Q: The target is the small subunit of a bacterial acetolactate synthase: MLQLNKLVDVIHAKDHSTDDAITRELALFKVGCSVEERTEVLQITEVFRGKTVDISEATITIEATGTTEKMDALESLLSKFDLKEMVRTGKVVMARGNEPT

The starting antibody Fv, numbered sequentially along each chain, is: VH: QVQLVQSGGEVKKPGASVKVSCKASGYTFKLHVISWVRQAPGQGLEWMGWIDPKDGDTKYAQKVQGRVSMTIDTHTSTANMELRSLRSDDTAVYYCAKGNRGGPGGGFHISLDVWGQGTTVTVSS VL: DVVMTQSPLSLPVTLGQPASISCRSSQSLVDSDGYTLLSWFQQRPGQSPRRLIYKASYRSSGVPDRFSGSGSGTDFTLKISRVEAEDVGVYYCMQGLQDPLTFGGGTKVEIK

The predicted pose of the binder on its target:
Amino acid sequence: MLQLNKLVDVIHAKDHSTDDAITRELALFKVGCSVEERTEVLQITEVFRGKTVDISEATITIEATGTTEKMDALESLLSKFDLKEMVRTGKVVMARGNEPT
Amino acid sequence: QVQLVQSGGEVKKPGASVKVSCKASGYTFKLHVISWVRQAPGQGLEWMGWIDPKDGDTKYAQKVQGRVSMTIDTHTSTANMELRSLRSDDTAVYYCAKGNRGGPGGGFHISLDVWGQGTTVTVSS
Amino acid sequence: DVVMTQSPLSLPVTLGQPASISCRSSQSLVDSDGYTLLSWFQQRPGQSPRRLIYKASYRSSGVPDRFSGSGSGTDFTLKISRVEAEDVGVYYCMQGLQDPLTFGGGTKVEIK
């Protein structure tokens, strides 16, 4: 919950000493899960402030945004389930302030 | 749908090698390990090893250590298993199966949820 | 290595009646997250194995609810509440907790 947000902030600061920039990534995760696993998958989604963009009897599809480190953490937590598909944009980068990208 | 489609059956002589391929579809290939399991005629299931498509890491069962090589072609989503120095007791049906990777903390959470159709390898003189 | 022991080795059953298969592990199958890493597979004659149950009691997608798994620690049971003709085959338990992955010896289910 709040621990992941603090970790993301620390990692972000360490990654950008002189070329500080805004970076974001979007990911979609298609998670195969049993009825018994569904609640846990949804709880993980909420912790990462993701969105459920599709639900079927056998799958939940999650959209999440944030840093690459956040997407890596989410992928790792979802690996305990049948993570059927994952699509990630990779970093989208924009310079801060008036600096052109 | 998730599918693992294996190469066709083979007849080999003792001392030869065999390579069995396993083409995956319907899921993101790098997200799951591929295990190889064999079954001798009339016998149970024997795990041979796994390969992780993400980084090519492998683990082999001791019984086949030194004779087996598992490889990945990520471009074609194909896992390959080669067994060298074949003996008659290598006669078996060889299966590939996918399993989820272990979660954070390093455990092995392999459940073999989807299996290939099997490849019969017959070793005879 | 974790030894998996199944009983019985052969299980003749009557259509419509319940069947029960036992599996024991030589050590606990509970992982650090509290999951019990025990799976059950069905292998019909001439076919590849099909996963029925994982994490001891979770039914795989598409598996009829007449199949149920139970147990924890080292003692596990697969139950078929009402055996159908298509349930003929060999059933295997497997532990996924540690390498090498190990299977039980199998239980052959036949119609009487």

A: All structures here, and all verdicts on whether a change helps, harms or preserves binding, are computed rather than measured.

Q: Is the VH Y27->K + VH R101->L + VL Y54->T + VL Y58->N mutant predicted to bind more strongly?

A: No, it appears to bind far more weakly. In the parent sequence, VL Y54 hydrogen-bonds to target S34 and E37, VL Y58 lies against target E36 and E37, and VH Y27 rests on target K84. VH R101 only grazes the target. The mutant cannot be placed reliably. Losing the aromatic rings may be responsible, but no single change can be blamed.

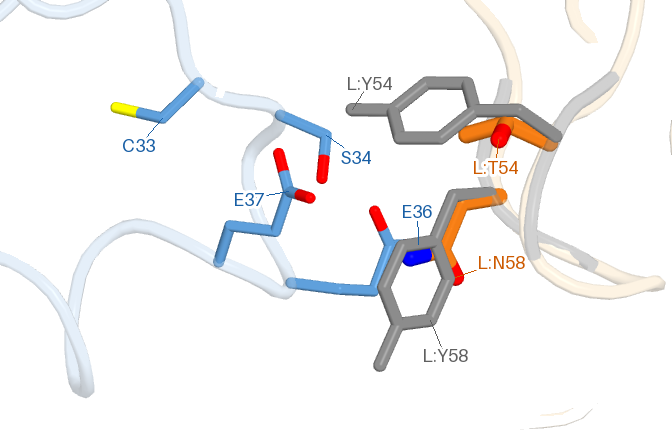
VL Y54->T + VL Y58->N overlaid on the parent pose near target S34, E36 and E37, with old side chains gray, new ones orange and target residues blue. In every panel, a dashed line is a polar contact in that particular model; the text counts only contacts that most of the models share.

Q: Is the VL Y35->E mutant worth pursuing for binding?

A: No, it is predicted to bind worse. The CDR-L1 tyrosine hydrogen-bonds to E40 on a target helix. The mutant has no dependable pose, but a glutamate here would plausibly repel that acidic side chain.

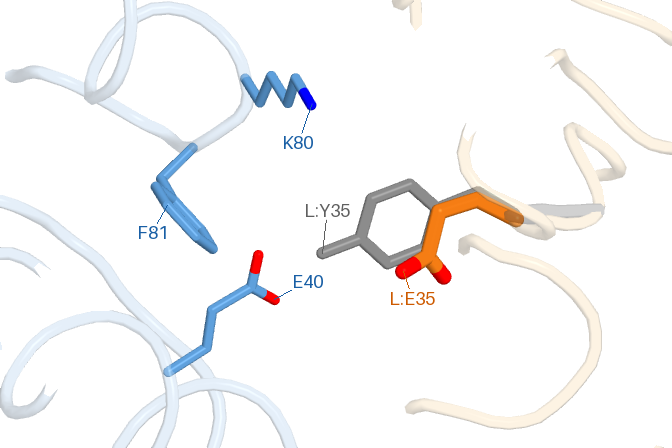
VL Y35->E overlaid on the parent pose, with target E40, K80 and F81.

Q: If we introduce VH L31->Y, should we expect the binder to improve?

A: No, expect a decline. This CDR-H1 leucine nestles against L83, E85 and M86 on a target strand. Tyrosine may be too bulky for that spot, although the mutant's placement is too uncertain to confirm it.

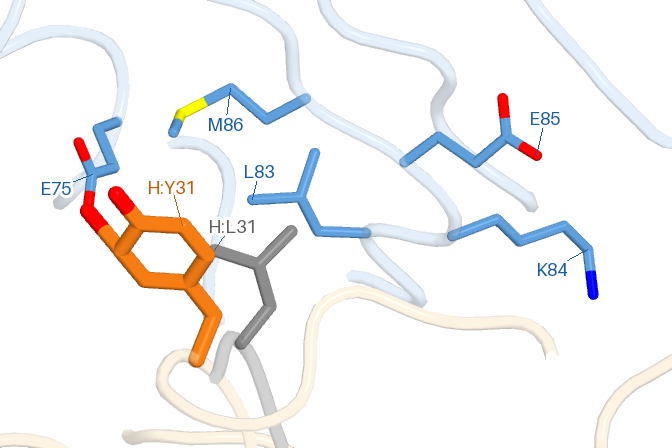
VH L31->Y beside target L83, K84, E85 and M86.

Q: Tell me whether VH T28->H + VH L31->K + VH N100->H + VL D33->L gains or loses affinity.

A: It loses a great deal of predicted affinity, and no clear binding mode emerges. In the parent sequence, VH T28 hydrogen-bonds to the backbone of target K84 and M86, beside the patch VH L31 covers. Target K80 is held by a hydrogen bond from VH N100 to its backbone and a salt bridge with VL D33. Disturbing both regions together probably costs too much.

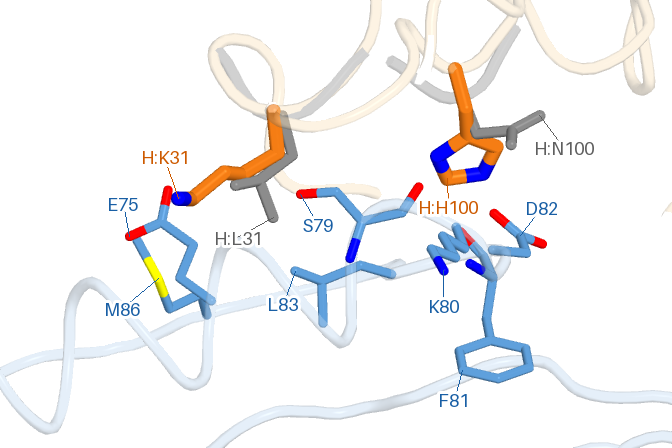
VH L31->K + VH N100->H overlaid on the parent pose, with target K80, D82, L83 and M86.

Q: Does VH G103->Y strengthen binding?

A: No, modelled binding stays about the same. The CDR-H3 glycine only brushes target S76 and K80, whereas tyrosine leans on K80. Elsewhere, the salt bridge between VH K54 and target E75 disappears, perhaps cancelling the benefit. The glycine stays.

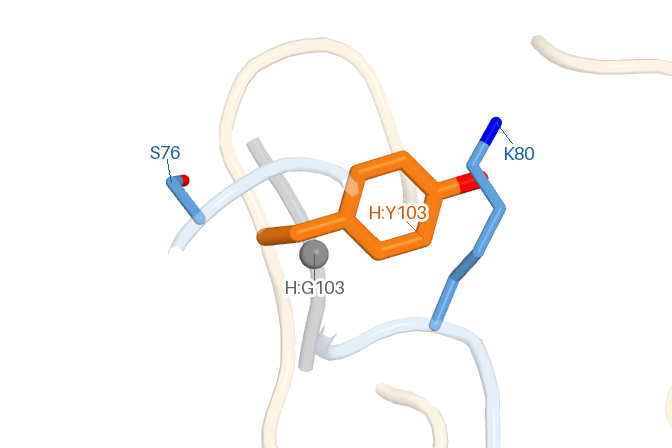
VH G103->Y with target S76 and K80.

Q: Is the VH Y27->F mutant predicted to bind more strongly?

A: No, it appears comparable, so it is not kept. Without its hydroxyl, this CDR-H1 ring makes only glancing contact with target K84, and VH H32 stops packing against target L83. Neither loss seems to matter much.

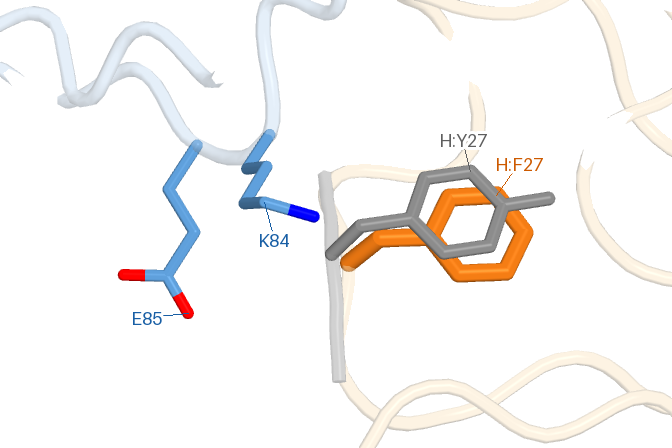
VH Y27->F with target K84 and E85.

Q: Is the VL S61->M mutant worth pursuing?

A: Yes, it is predicted to bind better, and it becomes the parent sequence. The CDR-L2 serine hardly reaches A58 in a target loop, while methionine settles against it. The longer nonpolar side chain probably buries more surface, and the gain comes even though VH H32 loses its packing on target L83.

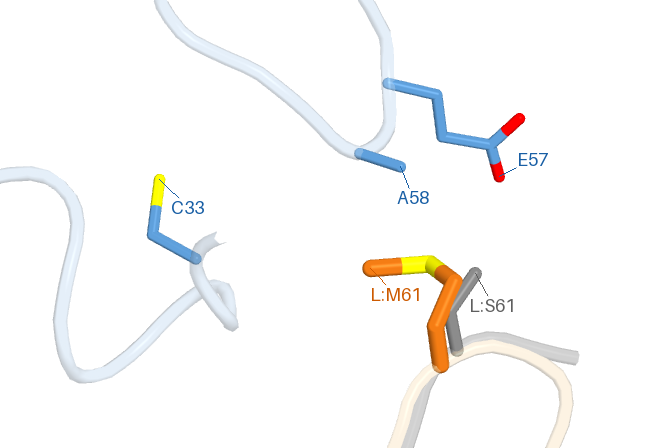
VL S61->M with target C33, E57 and A58.

Q: With VH Y27->D + VH T28->E + VH F108->W + VL Y35->F, should we expect improvement?

A: No, expect a steep decline, with no trustworthy pose. The mutant gives up the VH Y27 ring on target K84 and the VL Y35 hydroxyl that can bond to target E40. It also alters VH T28, whose backbone pairs with that of target K84, while VH F108 has no lasting contact to lose. The new acids may be unwelcome near target D82 and E85, though their effect is not isolated.

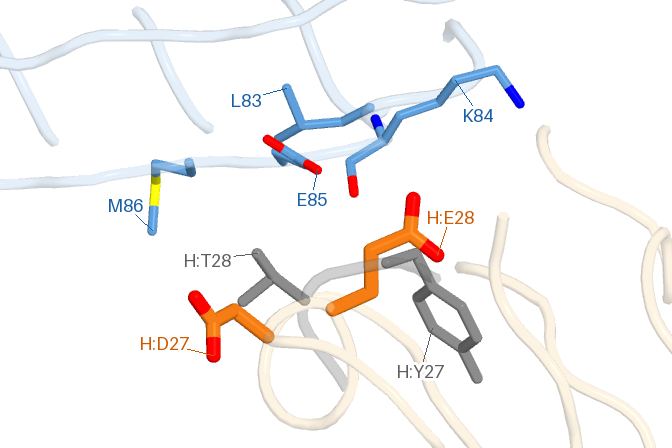
VH Y27->D + VH T28->E along target L83, K84, E85 and M86.

Q: Tell me whether the VH H32->Q mutant gains or loses affinity.

A: It gains predicted affinity and is carried forward. The CDR-H1 histidine rests against target D82 and hydrogen-bonds to the backbone of target L83. Glutamine keeps that bond and adds one to D82, suggesting that its flexible amide suits this polar site. Nearby, VH N100 now packs against target K80, and VH R101 forms a backbone-to-backbone hydrogen bond with target S79.

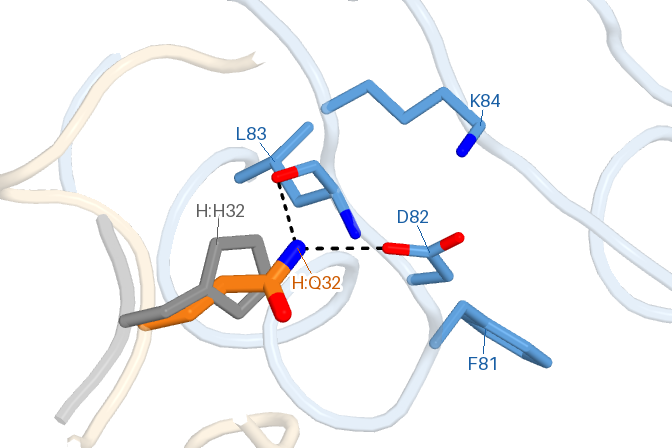
VH H32->Q with target F81, D82, L83 and K84.

Q: Does VH L31->I + VH Q32->N + VL D33->S + VL Y54->Q strengthen binding?

A: No, computed binding gets much weaker, and the mutant's position is unresolved. Asparagine may be too short for glutamine's bonds to target D82 and L83, and isoleucine may fit the strand less well. Serine cannot keep the salt bridge to target K80, and the VL Y54 ring no longer covers target E37. Any of these could contribute.

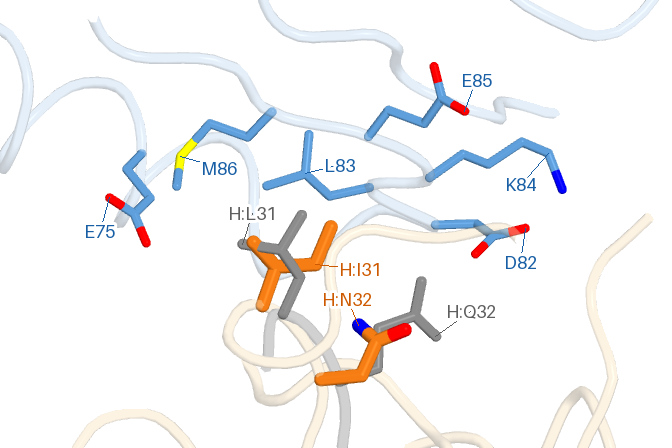
VH L31->I + VH Q32->N with target D82, L83, E85 and M86.

Q: Is VH Q32->Y + VH G102->Y + VL D33->Q + VL S57->H predicted to bind more strongly?

A: No, it appears far weaker, with no convincing pose. It removes the glutamine bonded to target D82 and L83 and the charge paired with target K80. VH G102 skims target S76, S79 and K80, as VL S57 does target E36, so larger residues there might also crowd the interface.

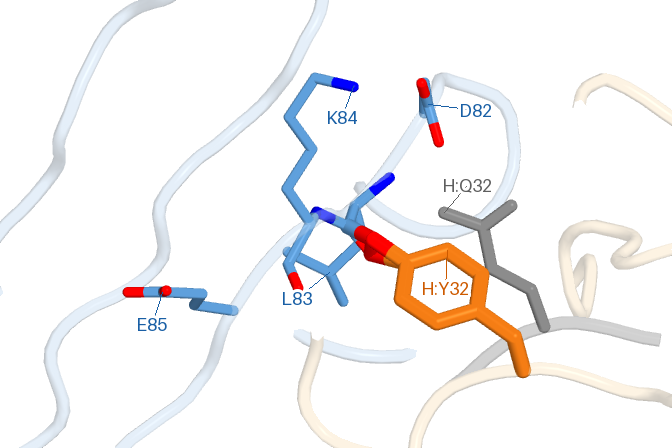
VH Q32->Y with target D82, L83, K84 and E85.

Q: Is VH K30->R + VH L31->I + VH G102->W + VL R59->N worth pursuing?

A: No, it is predicted to bind much worse. VH R30 gains a salt bridge to target E75, and VH W102 lies on target K80. However, VH I31 keeps target L83 while losing E85 and M86, and VL N59 remains peripheral. In CDR-H3, VH N100 and P104 lose their packing on target K80 and L77, respectively, and VH R101 loses its bond to target S79. The new contacts apparently cannot repay those losses.

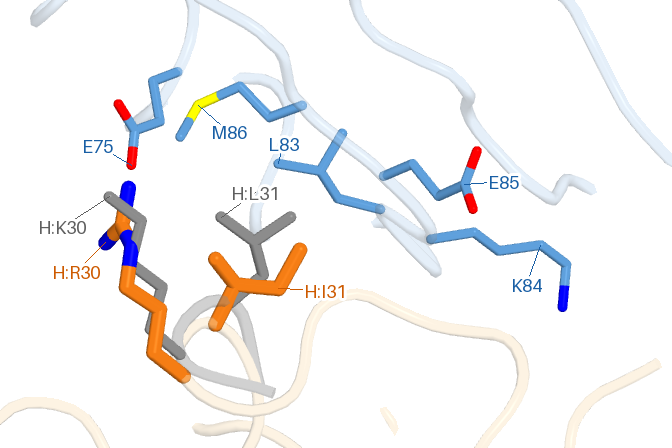
VH K30->R + VH L31->I with target E75, L83, E85 and M86.

Q: If we introduce VL L97->F, should the binder improve?

A: No, expect no meaningful difference. Neither residue makes sustained contact with the target from this CDR-L3 position, so the ring presumably has nothing to engage. Leucine stays.

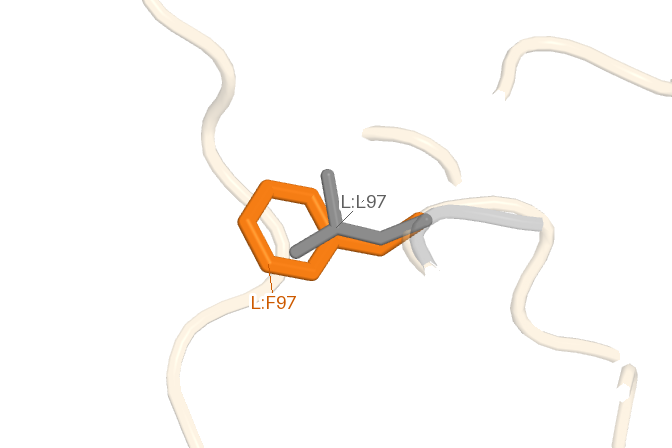
VL L97->F, with no target residue near enough to draw.

Q: Tell me whether the VL Y35->D mutant gains or loses affinity.

A: It loses predicted affinity. Tyrosine both hydrogen-bonds to and rests on target E40. With aspartate, the antibody adopts a different pose, in which the new acid forms salt bridges with target R49 and K70. As with glutamate, the likely problem is negative charge facing target E40 in the original arrangement.

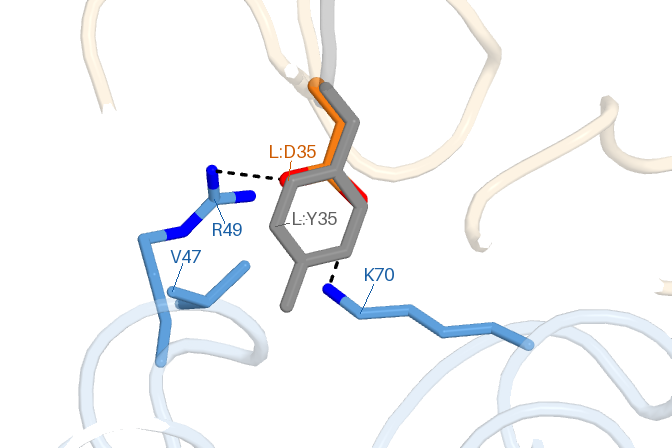
VL Y35->D with target V47, R49 and K70, the parent overlaid on the mutant's pose.

Q: Does VH Y27->F + VH R101->M + VH D113->N + VL Y58->K strengthen binding?

A: No, predicted binding gets far weaker, and no reliable pose remains. The old contacts do not readily explain this. VH Y27->F is tolerated alone, VH R101 bonds to target S79 through its backbone, and VH D113->N removes a like charge near target D82. Losing the VL Y58 ring from target E36 and E37 or reshaping CDR-H3 might contribute.

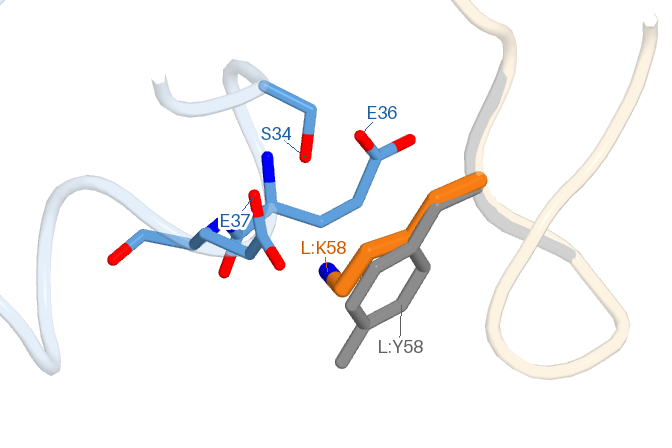
VL Y58->K overlaid on the parent pose, with target S34, E36 and E37.

Q: Is the VL Y58->L mutant predicted to bind more strongly?

A: No, it appears comparable, and tyrosine stays. Leucine covers target E36 and E37 as tyrosine does, although VL Y54 loses a hydrogen bond to target S34. An aromatic ring seems unnecessary for packing at this CDR-L2 position.

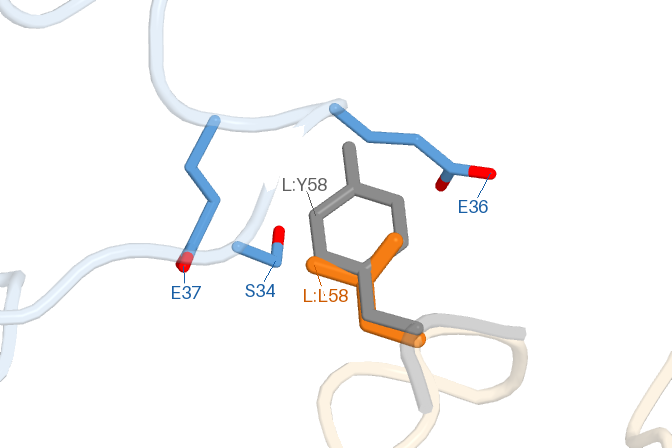
VL Y58->L with target S34, E36 and E37.

Q: Is VH D55->N + VH D57->A + VH N100->P + VH H109->T worth pursuing?

A: Yes, it is predicted to bind better, and all four changes enter the parent sequence. VH P100 gives up asparagine's hydrogen bond to the backbone of target K80 but sits against both K80 and F81, while VH P104 leaves target S76 and L77. The other changed positions have no persistent contact before or after. Proline may stiffen CDR-H3, and removing CDR-H2 acids may ease repulsion from this acid-rich site, but the credit cannot be divided.

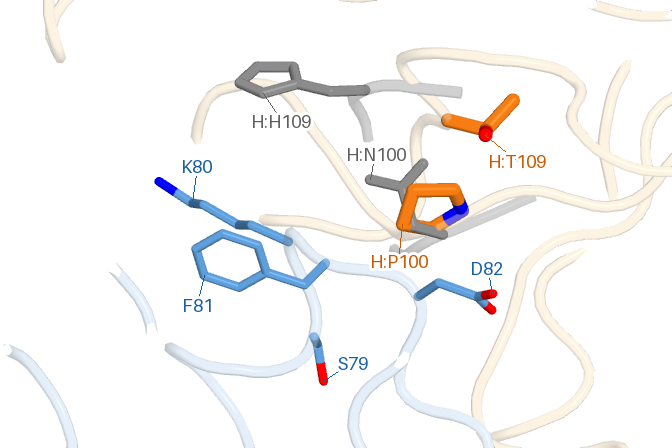
VH N100->P + VH H109->T with target S79, K80, F81 and D82.

Q: If we introduce VL Y35->V, should we expect improvement?

A: No, expect about the same binding, so tyrosine is retained. Valine gives up the hydrogen bond and packing with target E40 and makes no stable contact of its own. Those interactions seem dispensable here, which supports charge as the reason glutamate and aspartate fare worse.

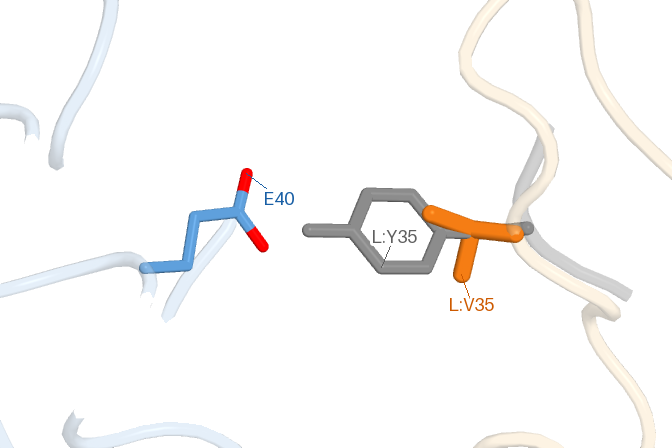
VL Y35->V with target E40.

Q: Which design is best overall?

A: The one carrying VH H32->Q + VH D55->N + VH D57->A + VH N100->P + VH H109->T + VL S61->M. It is predicted to bind far better than the starting antibody, with moderate confidence in its modelled interface. Its sequence is: VH: QVQLVQSGGEVKKPGASVKVSCKASGYTFKLQVISWVRQAPGQGLEWMGWIDPKNGATKYAQKVQGRVSMTIDTHTSTANMELRSLRSDDTAVYYCAKGPRGGPGGGFTISLDVWGQGTTVTVSS VL: DVVMTQSPLSLPVTLGQPASISCRSSQSLVDSDGYTLLSWFQQRPGQSPRRLIYKASYRSMGVPDRFSGSGSGTDFTLKISRVEAEDVGVYYCMQGLQDPLTFGGGTKVEIK

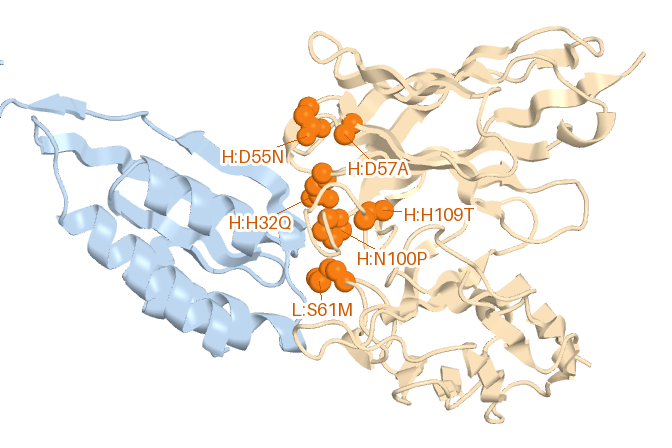
The whole final complex, with the target pale blue, the binder pale orange and side chains that differ from the start as orange spheres.

Q: What does this target want from a binder?

A: The predictions favor a CDR-H1 fitted closely to the target strand from D82 to M86: backbone pairing at VH T28, leucine at VH 31 and a hydrogen-bonding glutamine at VH 32, with tyrosine or phenylalanine at VH 27. They also favor methionine at VL 61, reaching target E57 and A58. Proline at VH 100, against target K80 and F81, is supported only as part of a group of changes.

The best model retains salt bridges from VH K54, VH K98, VL D33 and VL K55 to target E75, D82, K80 and E37, respectively, along with hydrogen bonds from framework VL Y54 to target S34 and E37, though none of these residues is changed alone. At VL 58, either tyrosine or leucine supplies the packing.

The predictions argue against acids at VL 35, tyrosine at VH 31, and replacing several established contact residues at once.